# Designing a nanobody against a Clostridium WXG100 protein

The target is a WXG100 family type VII secretion target from Clostridium, possibly one domain of the full protein. The site is a mostly helical surface mixing hydrophobic and acidic side chains.

Target sequence: MDFKLDIGELTNTINEYENIIKTLEEEKENINKTIAELTEAGWSGEAKDKFMEKHIKNQEFYTNLIEDIKYTKNALENEEKPRAVRLKKQSEDFVKGAKYSKHCRFYICFDDLHNESCIS

Starting nanobody: QVQLVESGGGSVQAGGSLRLSCAASGRLFFAFVMAWFRQAPGKERENVAVIRPSGKKTYYAESVKGRFTISRDNAKNTVYLQMNSLKPEDTAVYYCAAGDPFLFRLWDPESYEYWGQGTQVTVSS

Initially, the nanobody's three binding loops, CDR1 to CDR3, cover a stretch from target Phe61 to Arg83. Numbering is sequential along each chain, and mutations always refer to the binder. All structures here are modelled, so every effect on binding is a prediction rather than a measurement. Each candidate is built from and compared with the best design so far, called the reference.

## 1. V33I and F104Y

Problem: Binder Val33 in CDR1 grazes target Asp68, and Phe104 in CDR3 rests against target Phe61. What do V33I and F104Y do?

Solution: The candidate scores above the starting design and becomes the reference. Both residues keep their partners while the pose shifts, so these contacts do not explain the gain.

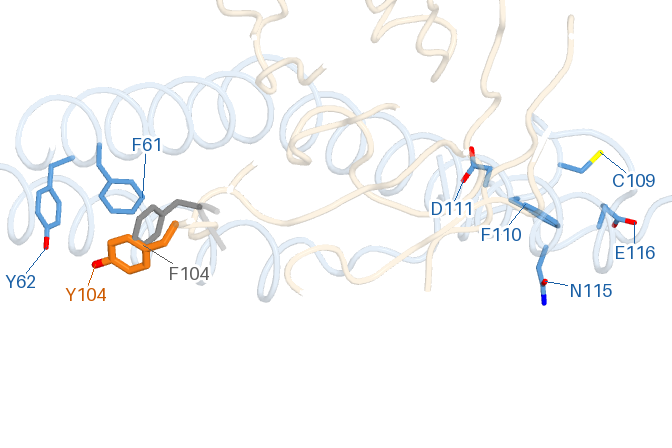
F104Y near target Phe61 and Tyr62, with the old side chain gray, the new one orange and target residues blue. Only one of the repeated predictions is pictured each time, with dashes for its possible hydrogen bonds; only those that persist from model to model count as bonds in the text.

## 2. R27K and L103F

Problem: Binder Arg27 in CDR1 now lies against target Leu5, and Leu103 in CDR3 brushes target Phe61. How do R27K and L103F fare?

Solution: The ranking is essentially unchanged, and the reference stays. Neither new residue holds a steady contact, suggesting that the old contacts contribute little in this pose.

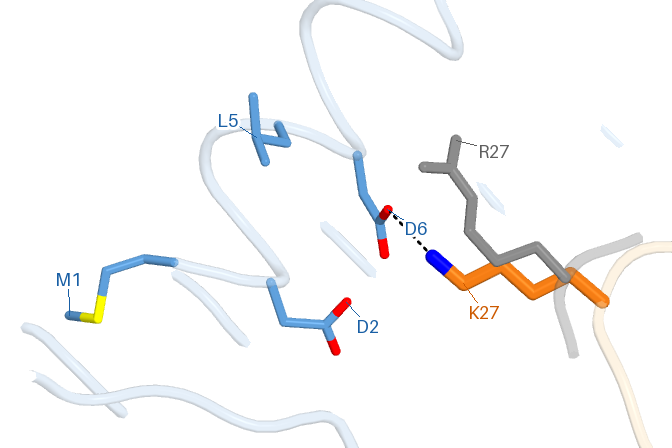
R27K near target Leu5 and Asp6.

## 3. L28F, D100S and E113D

Problem: Binder Leu28 in CDR1 just reaches target Leu76, while Asp100 and Glu113 in CDR3 have no steady target partners. What follows from L28F, D100S and E113D?

Solution: The modelled interface improves, and all three mutations carry forward. Phe28 nestles against target Leu10, Leu76 and Glu80, and binder Arg27 gains a salt bridge to target Asp6. The larger ring plausibly fills space that leucine leaves open, though its contribution is not isolated.

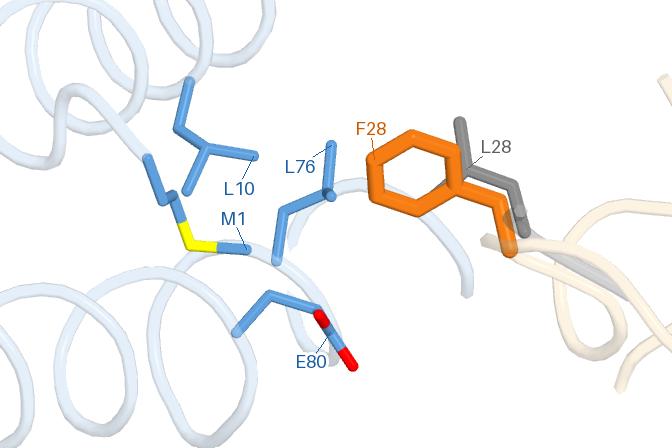
L28F near target Leu10, Leu76 and Glu80.

## 4. F30E and F102I

Problem: Binder Phe30 in CDR1 covers target Thr72, Ala75, Leu76 and Glu80, while Phe102 in CDR3 meets target Leu65 and Ile69. What happens with F30E and F102I?

Solution: The candidate ranks far lower, with no reliable pose. Glutamate probably suits this greasy, partly acidic patch poorly, and isoleucine may cover less surface than the ring.

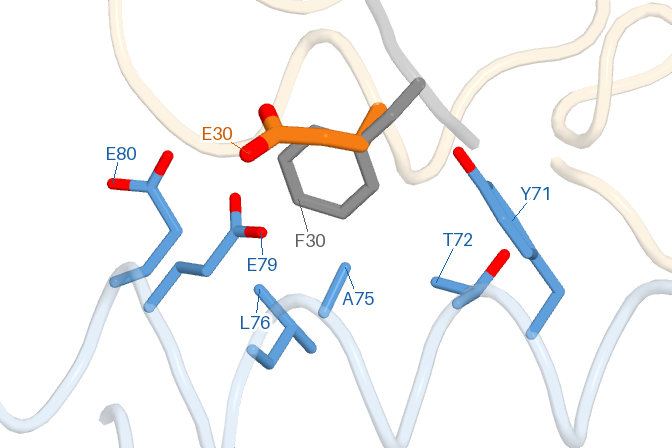
F30E near target Thr72, Ala75, Leu76 and Glu80.

## 5. F30N and F102M

Problem: The same two binder rings sit at target Leu76 and Leu65, respectively. How do the uncharged replacements F30N and F102M compare?

Solution: They score far below the reference, and the binder's placement is uncertain. Since no charge is added, lost aromatic packing is a plausible cause shared with the previous candidate.

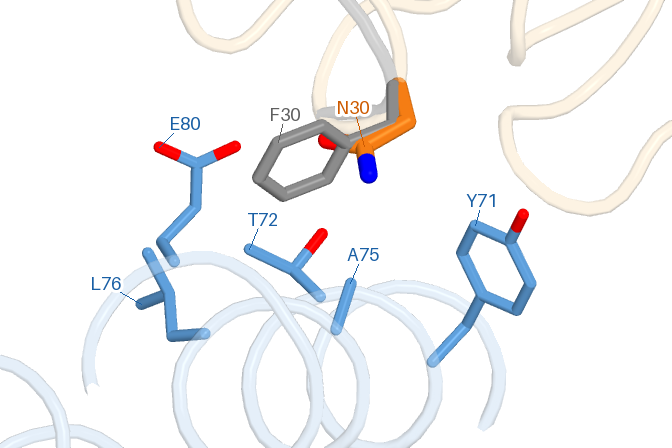
F30N laid onto the reference pose, near target Thr72 and Leu76.

## 6. R27K and R52E

Problem: Binder Arg27 forms salt bridges with target Asp6 and Glu80. In CDR2, Arg52 pairs with target Asp68 and touches target Asn64. What is the effect of R27K and R52E?

Solution: The pair is expected to reduce affinity sharply, and no dependable pose emerges. Reversing the charge beside target Asp68 likely causes repulsion. R27K may also matter, because its earlier test predates the current salt bridges.

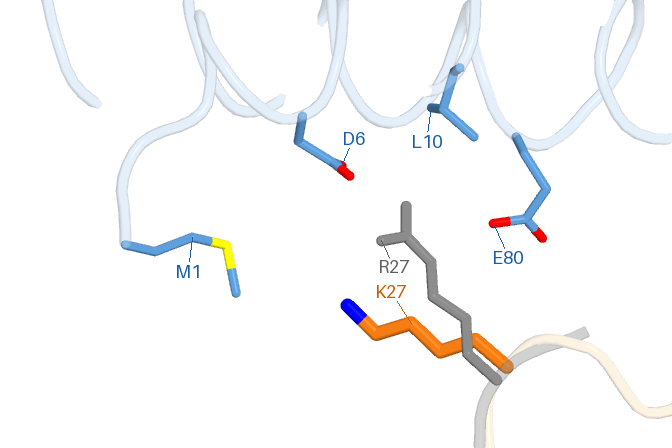
R27K laid onto the reference pose, near target Asp6 and Glu80.

## 7. F32Y and L103S

Problem: Binder Phe32 in CDR1 has no lasting target contact, and Leu103 only skims target Phe61. Where do F32Y and L103S land?

Solution: The candidate ranks higher and becomes the reference. Tyr32 still lacks a partner and Ser103 still skims target Phe61, leaving the gain unexplained by contacts. More polar side chains may simply suit these peripheral positions.

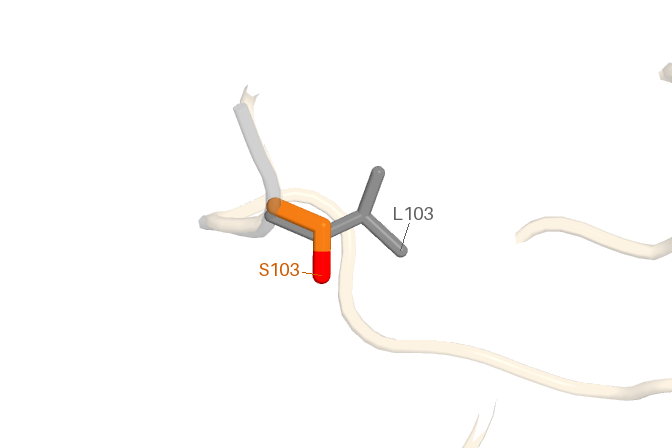
L103S, with no target residue close enough to be drawn.

## 8. R27Q, F30Y and P53R

Problem: Binder Arg27 bridges target Asp6 and Glu80, Phe30 covers the patch around target Leu76, and Pro53 in CDR2 sits against target Asp68 and Tyr71. What do R27Q, F30Y and P53R bring?

Solution: The combination is computed to be highly unfavorable, without a trustworthy pose. The lost charge, the added hydroxyl or the bulky arginine could each be responsible.

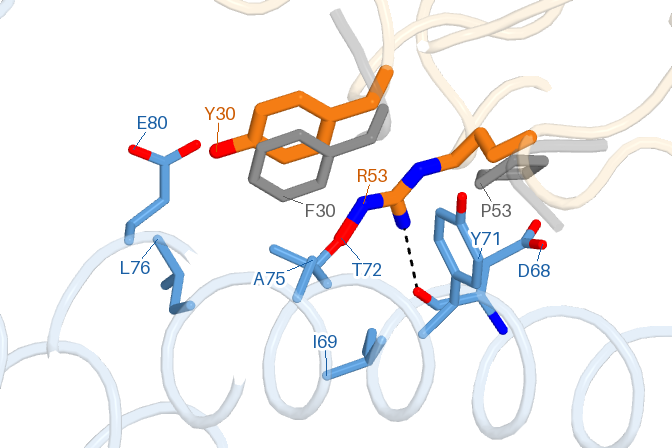
F30Y and P53R near target Asp68, Tyr71 and Leu76.

## 9. R27V and F28N

Problem: Binder Arg27 pairs with target Asp6 and Glu80, and Phe28 contacts target Leu10, Leu76 and Glu80. How does the interface respond to R27V and F28N?

Solution: The modelled interface deteriorates. Val27 makes no steady contact, and Asn28 only grazes target Leu76. The loss of salt bridges and ring packing together probably accounts for the decline.

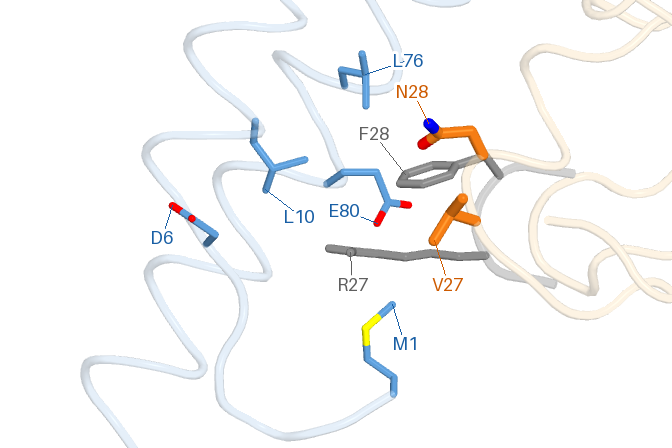
F28N and R27V near target Asp6, Leu10, Leu76 and Glu80.

## 10. F30N and P101E

Problem: Binder Phe30 lies across target Thr72 and Leu76, while Pro101 in CDR3 touches target Asp68. What comes of F30N with P101E?

Solution: The candidate scores far below the reference and cannot be placed reliably. It removes a hydrophobic ring and brings two acids together, either of which could hurt.

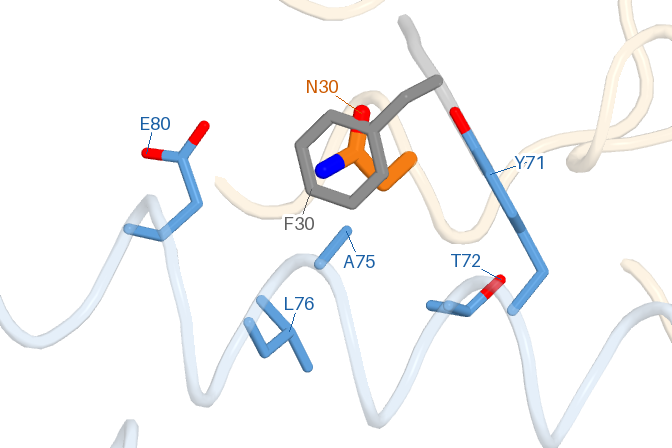
F30N near target Thr72, Ala75 and Leu76.

## 11. F28P and Y59W

Problem: Binder Phe28 leans on target Leu10, Leu76 and Glu80, and Tyr59 in CDR2 hydrogen-bonds to target Asn64. What changes with F28P and Y59W?

Solution: Predicted affinity falls steeply. Neither replacement keeps a steady contact, and binder Arg27 loses its bridge to target Asp6. Proline may reshape CDR1, while tryptophan lacks tyrosine's hydroxyl.

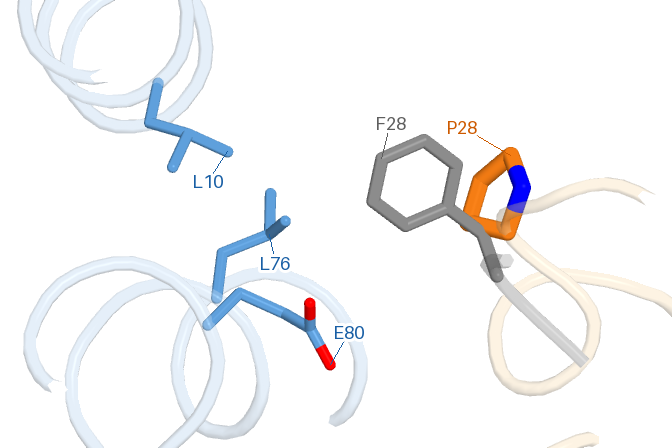
F28P near target Leu10, Leu76 and Glu80.

## 12. S54I and F102M

Problem: Binder Ser54 in CDR2 abuts target Tyr71, and Phe102 covers target Leu65 and Ile69. How do S54I and F102M rank?

Solution: They rank far lower, leaving the pose unresolved. Branched isoleucine may crowd target Tyr71, and flexible methionine may be a poor substitute for a flat ring.

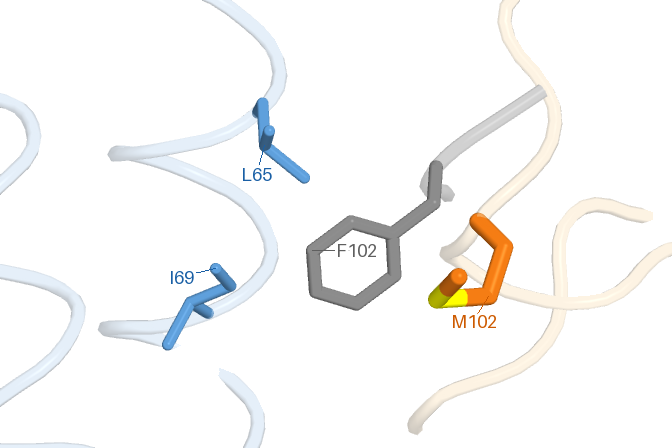
F102M laid onto the reference pose, near target Leu65 and Ile69.

## 13. P53A, Y104F and W107G

Problem: Binder Pro53 touches target Asp68 and Tyr71. In CDR3, Tyr104 rests on target Phe61 and by now hydrogen-bonds to target Asn58, while Trp107 has no steady target partner. What results from P53A, Y104F and W107G?

Solution: The candidate scores below the reference. Ala53 gains a backbone hydrogen bond to target Asp68 but leaves target Tyr71, and Phe104 keeps only its packing. Binder Ser54 also gains a backbone bond to target Asp68. Binder Lys56 takes over the bridge to target Glu67 from binder Lys57, which loses target Asn64 too. The new contacts apparently fail to offset the losses, and glycine may loosen CDR3.

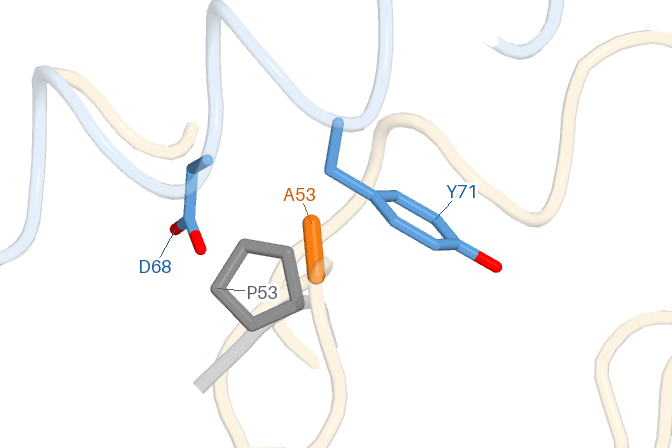
P53A near target Asp68 and Tyr71.

## 14. F28R and P101E

Problem: Binder Phe28 sits among target Leu10, Leu76 and Glu80, and Pro101 meets target Asp68. What happens when F28R and P101E introduce charges?

Solution: The modelled interface deteriorates greatly. Arg28 merely brushes the two leucines, while Glu101 stays against target Asp68 and hydrogen-bonds to target Thr72. Binder Arg27 loses its bridge to target Asp6, and binder Arg52 its packing against target Asp68. Lost hydrophobic contact and acid repulsion likely outweigh the new bond.

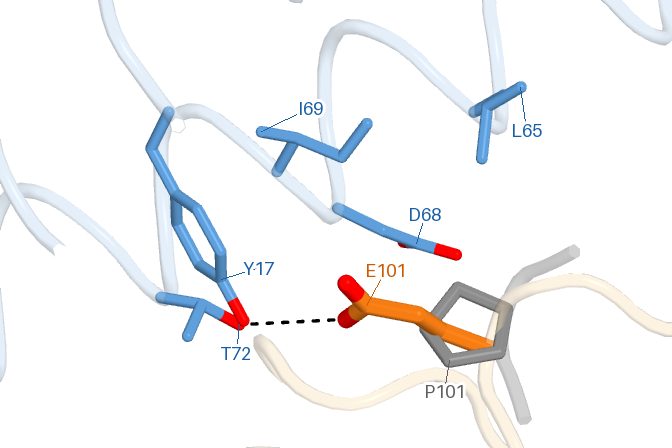
P101E near target Asp68 and Thr72.

## 15. F30I, I33T and S54D

Problem: Binder Phe30 covers the patch around target Leu76, Ile33 grazes target Asp68, and Ser54 touches target Tyr71. How do F30I, I33T and S54D perform?

Solution: They are computed to be strongly unfavorable, and no convincing pose appears. Possible causes include the missing ring and an added acid near target Asp68.

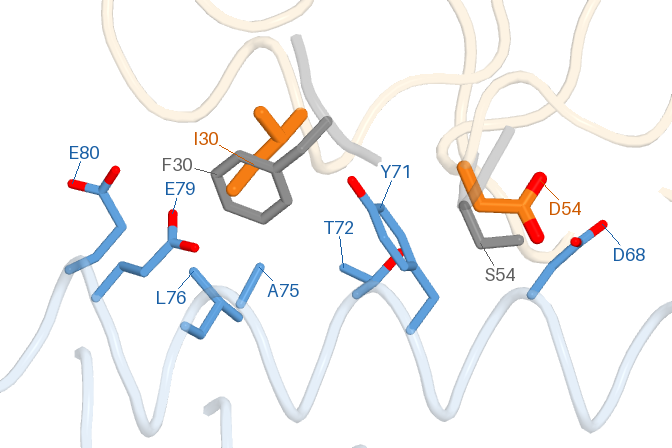
F30I and S54D near target Asp68, Tyr71 and Leu76.

## 16. F30T and P53R

Problem: Binder Phe30 rests on target Thr72 and Leu76, and Pro53 on target Asp68 and Tyr71. What do F30T and P53R do together?

Solution: The candidate ranks far lower, with its placement in doubt. Threonine probably covers too little surface, and arginine may be too large despite the nearby acid.

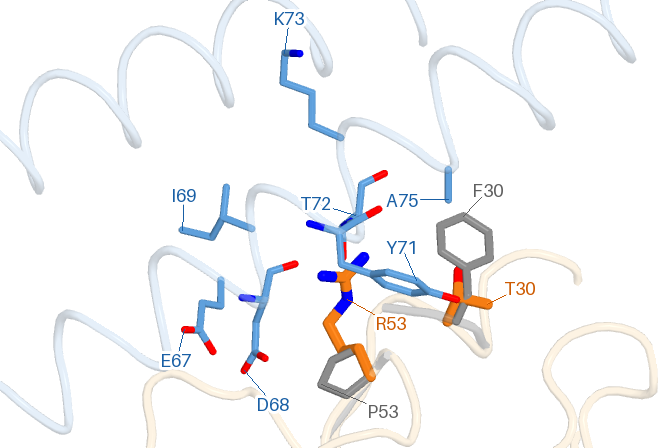
P53R and F30T laid onto the reference pose, near target Asp68, Tyr71 and Thr72.

## 17. F30G, A31I and R52N

Problem: Binder Phe30 and Ala31 in CDR1 both contact target Thr72, and Arg52 pairs with target Asp68. What follows from F30G, A31I and R52N?

Solution: The set is expected to reduce affinity greatly and yields no reliable pose. Glycine removes the ring, asparagine cannot form a salt bridge, and isoleucine adds bulk, so all three may contribute.

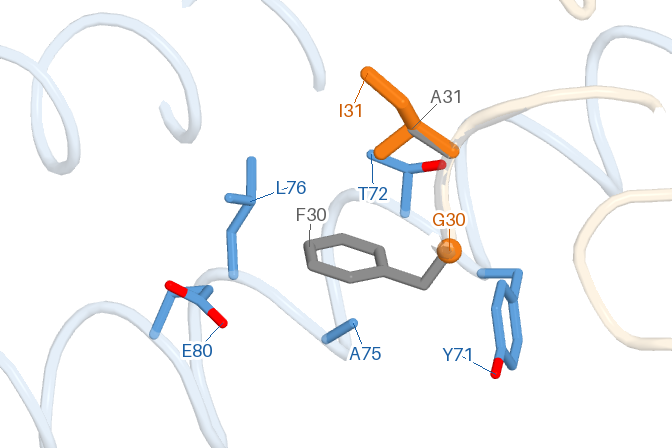
F30G and A31I laid onto the reference pose, near target Thr72 and Leu76.

## 18. F28H, F30I and P53L

Problem: Binder Phe28 and Phe30 share target Leu76 and Glu80, while Pro53 meets target Asp68 and Tyr71. Where do F28H, F30I and P53L leave the design?

Solution: It scores far below the reference. His28 has no steady contact, and Ile30 only skims target Tyr71, Thr72 and Ala75. Binder Arg27 loses both bridges, and binder Ala31 leaves target Thr72. Leu53 keeps proline's partners and binder Lys57 gains packing against target Asn64, suggesting that the damage lies mainly in CDR1.

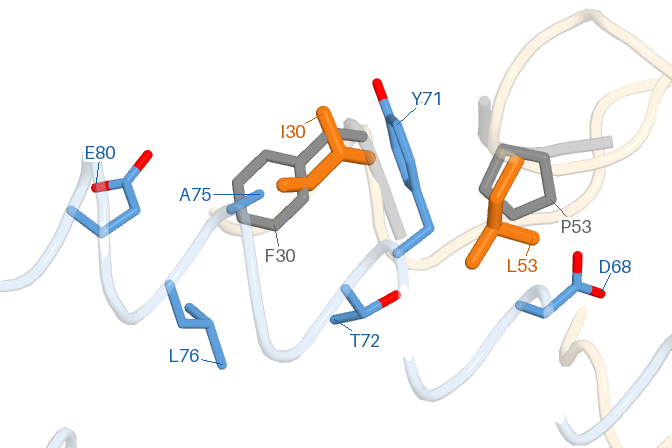
F30I and P53L near target Asp68, Tyr71, Thr72 and Ala75.

## What does this target want from a binder?

The best design is candidate 7, which carries L28F, F32Y, V33I, D100S, L103S, F104Y and E113D. It ranks far above the start, and its interface is predicted with confidence.

Final sequence: QVQLVESGGGSVQAGGSLRLSCAASGRFFFAYIMAWFRQAPGKERENVAVIRPSGKKTYYAESVKGRFTISRDNAKNTVYLQMNSLKPEDTAVYYCAAGSPFSYRLWDPESYDYWGQGTQVTVSS

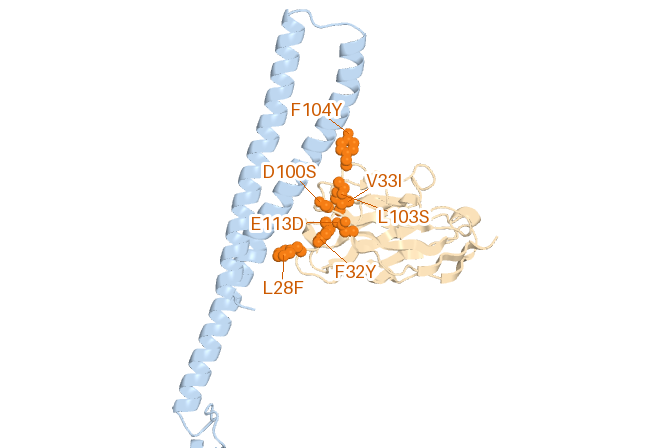
The final complex, with the target pale blue, the binder pale orange and side chains that differ from the start as orange spheres.

The predictions favor aromatic rings over the target's hydrophobic patches. Binder Phe28 and Phe30 surround target Leu76, binder Phe102 covers target Leu65 and Ile69, and binder Tyr104 meets target Phe61 while hydrogen-bonding to target Asn58.

They also favor positive charges facing the acids: binder Arg27 with target Asp6 and Glu80, Arg52 with target Asp68, and Lys57 with target Glu67. The binder's compact Ala31, Pro53, Ser54 and Pro101 fit against the helix, while its Tyr59 and framework Asn74 hydrogen-bond to target Asn64 and Tyr71, respectively. Peripheral binder positions 32 and 103 accept more polar side chains.

The predictions discourage replacing binder Phe28, Phe30 or Phe102, or placing acids near target Asp68. Because every candidate combines mutations, these preferences for individual positions remain inferences.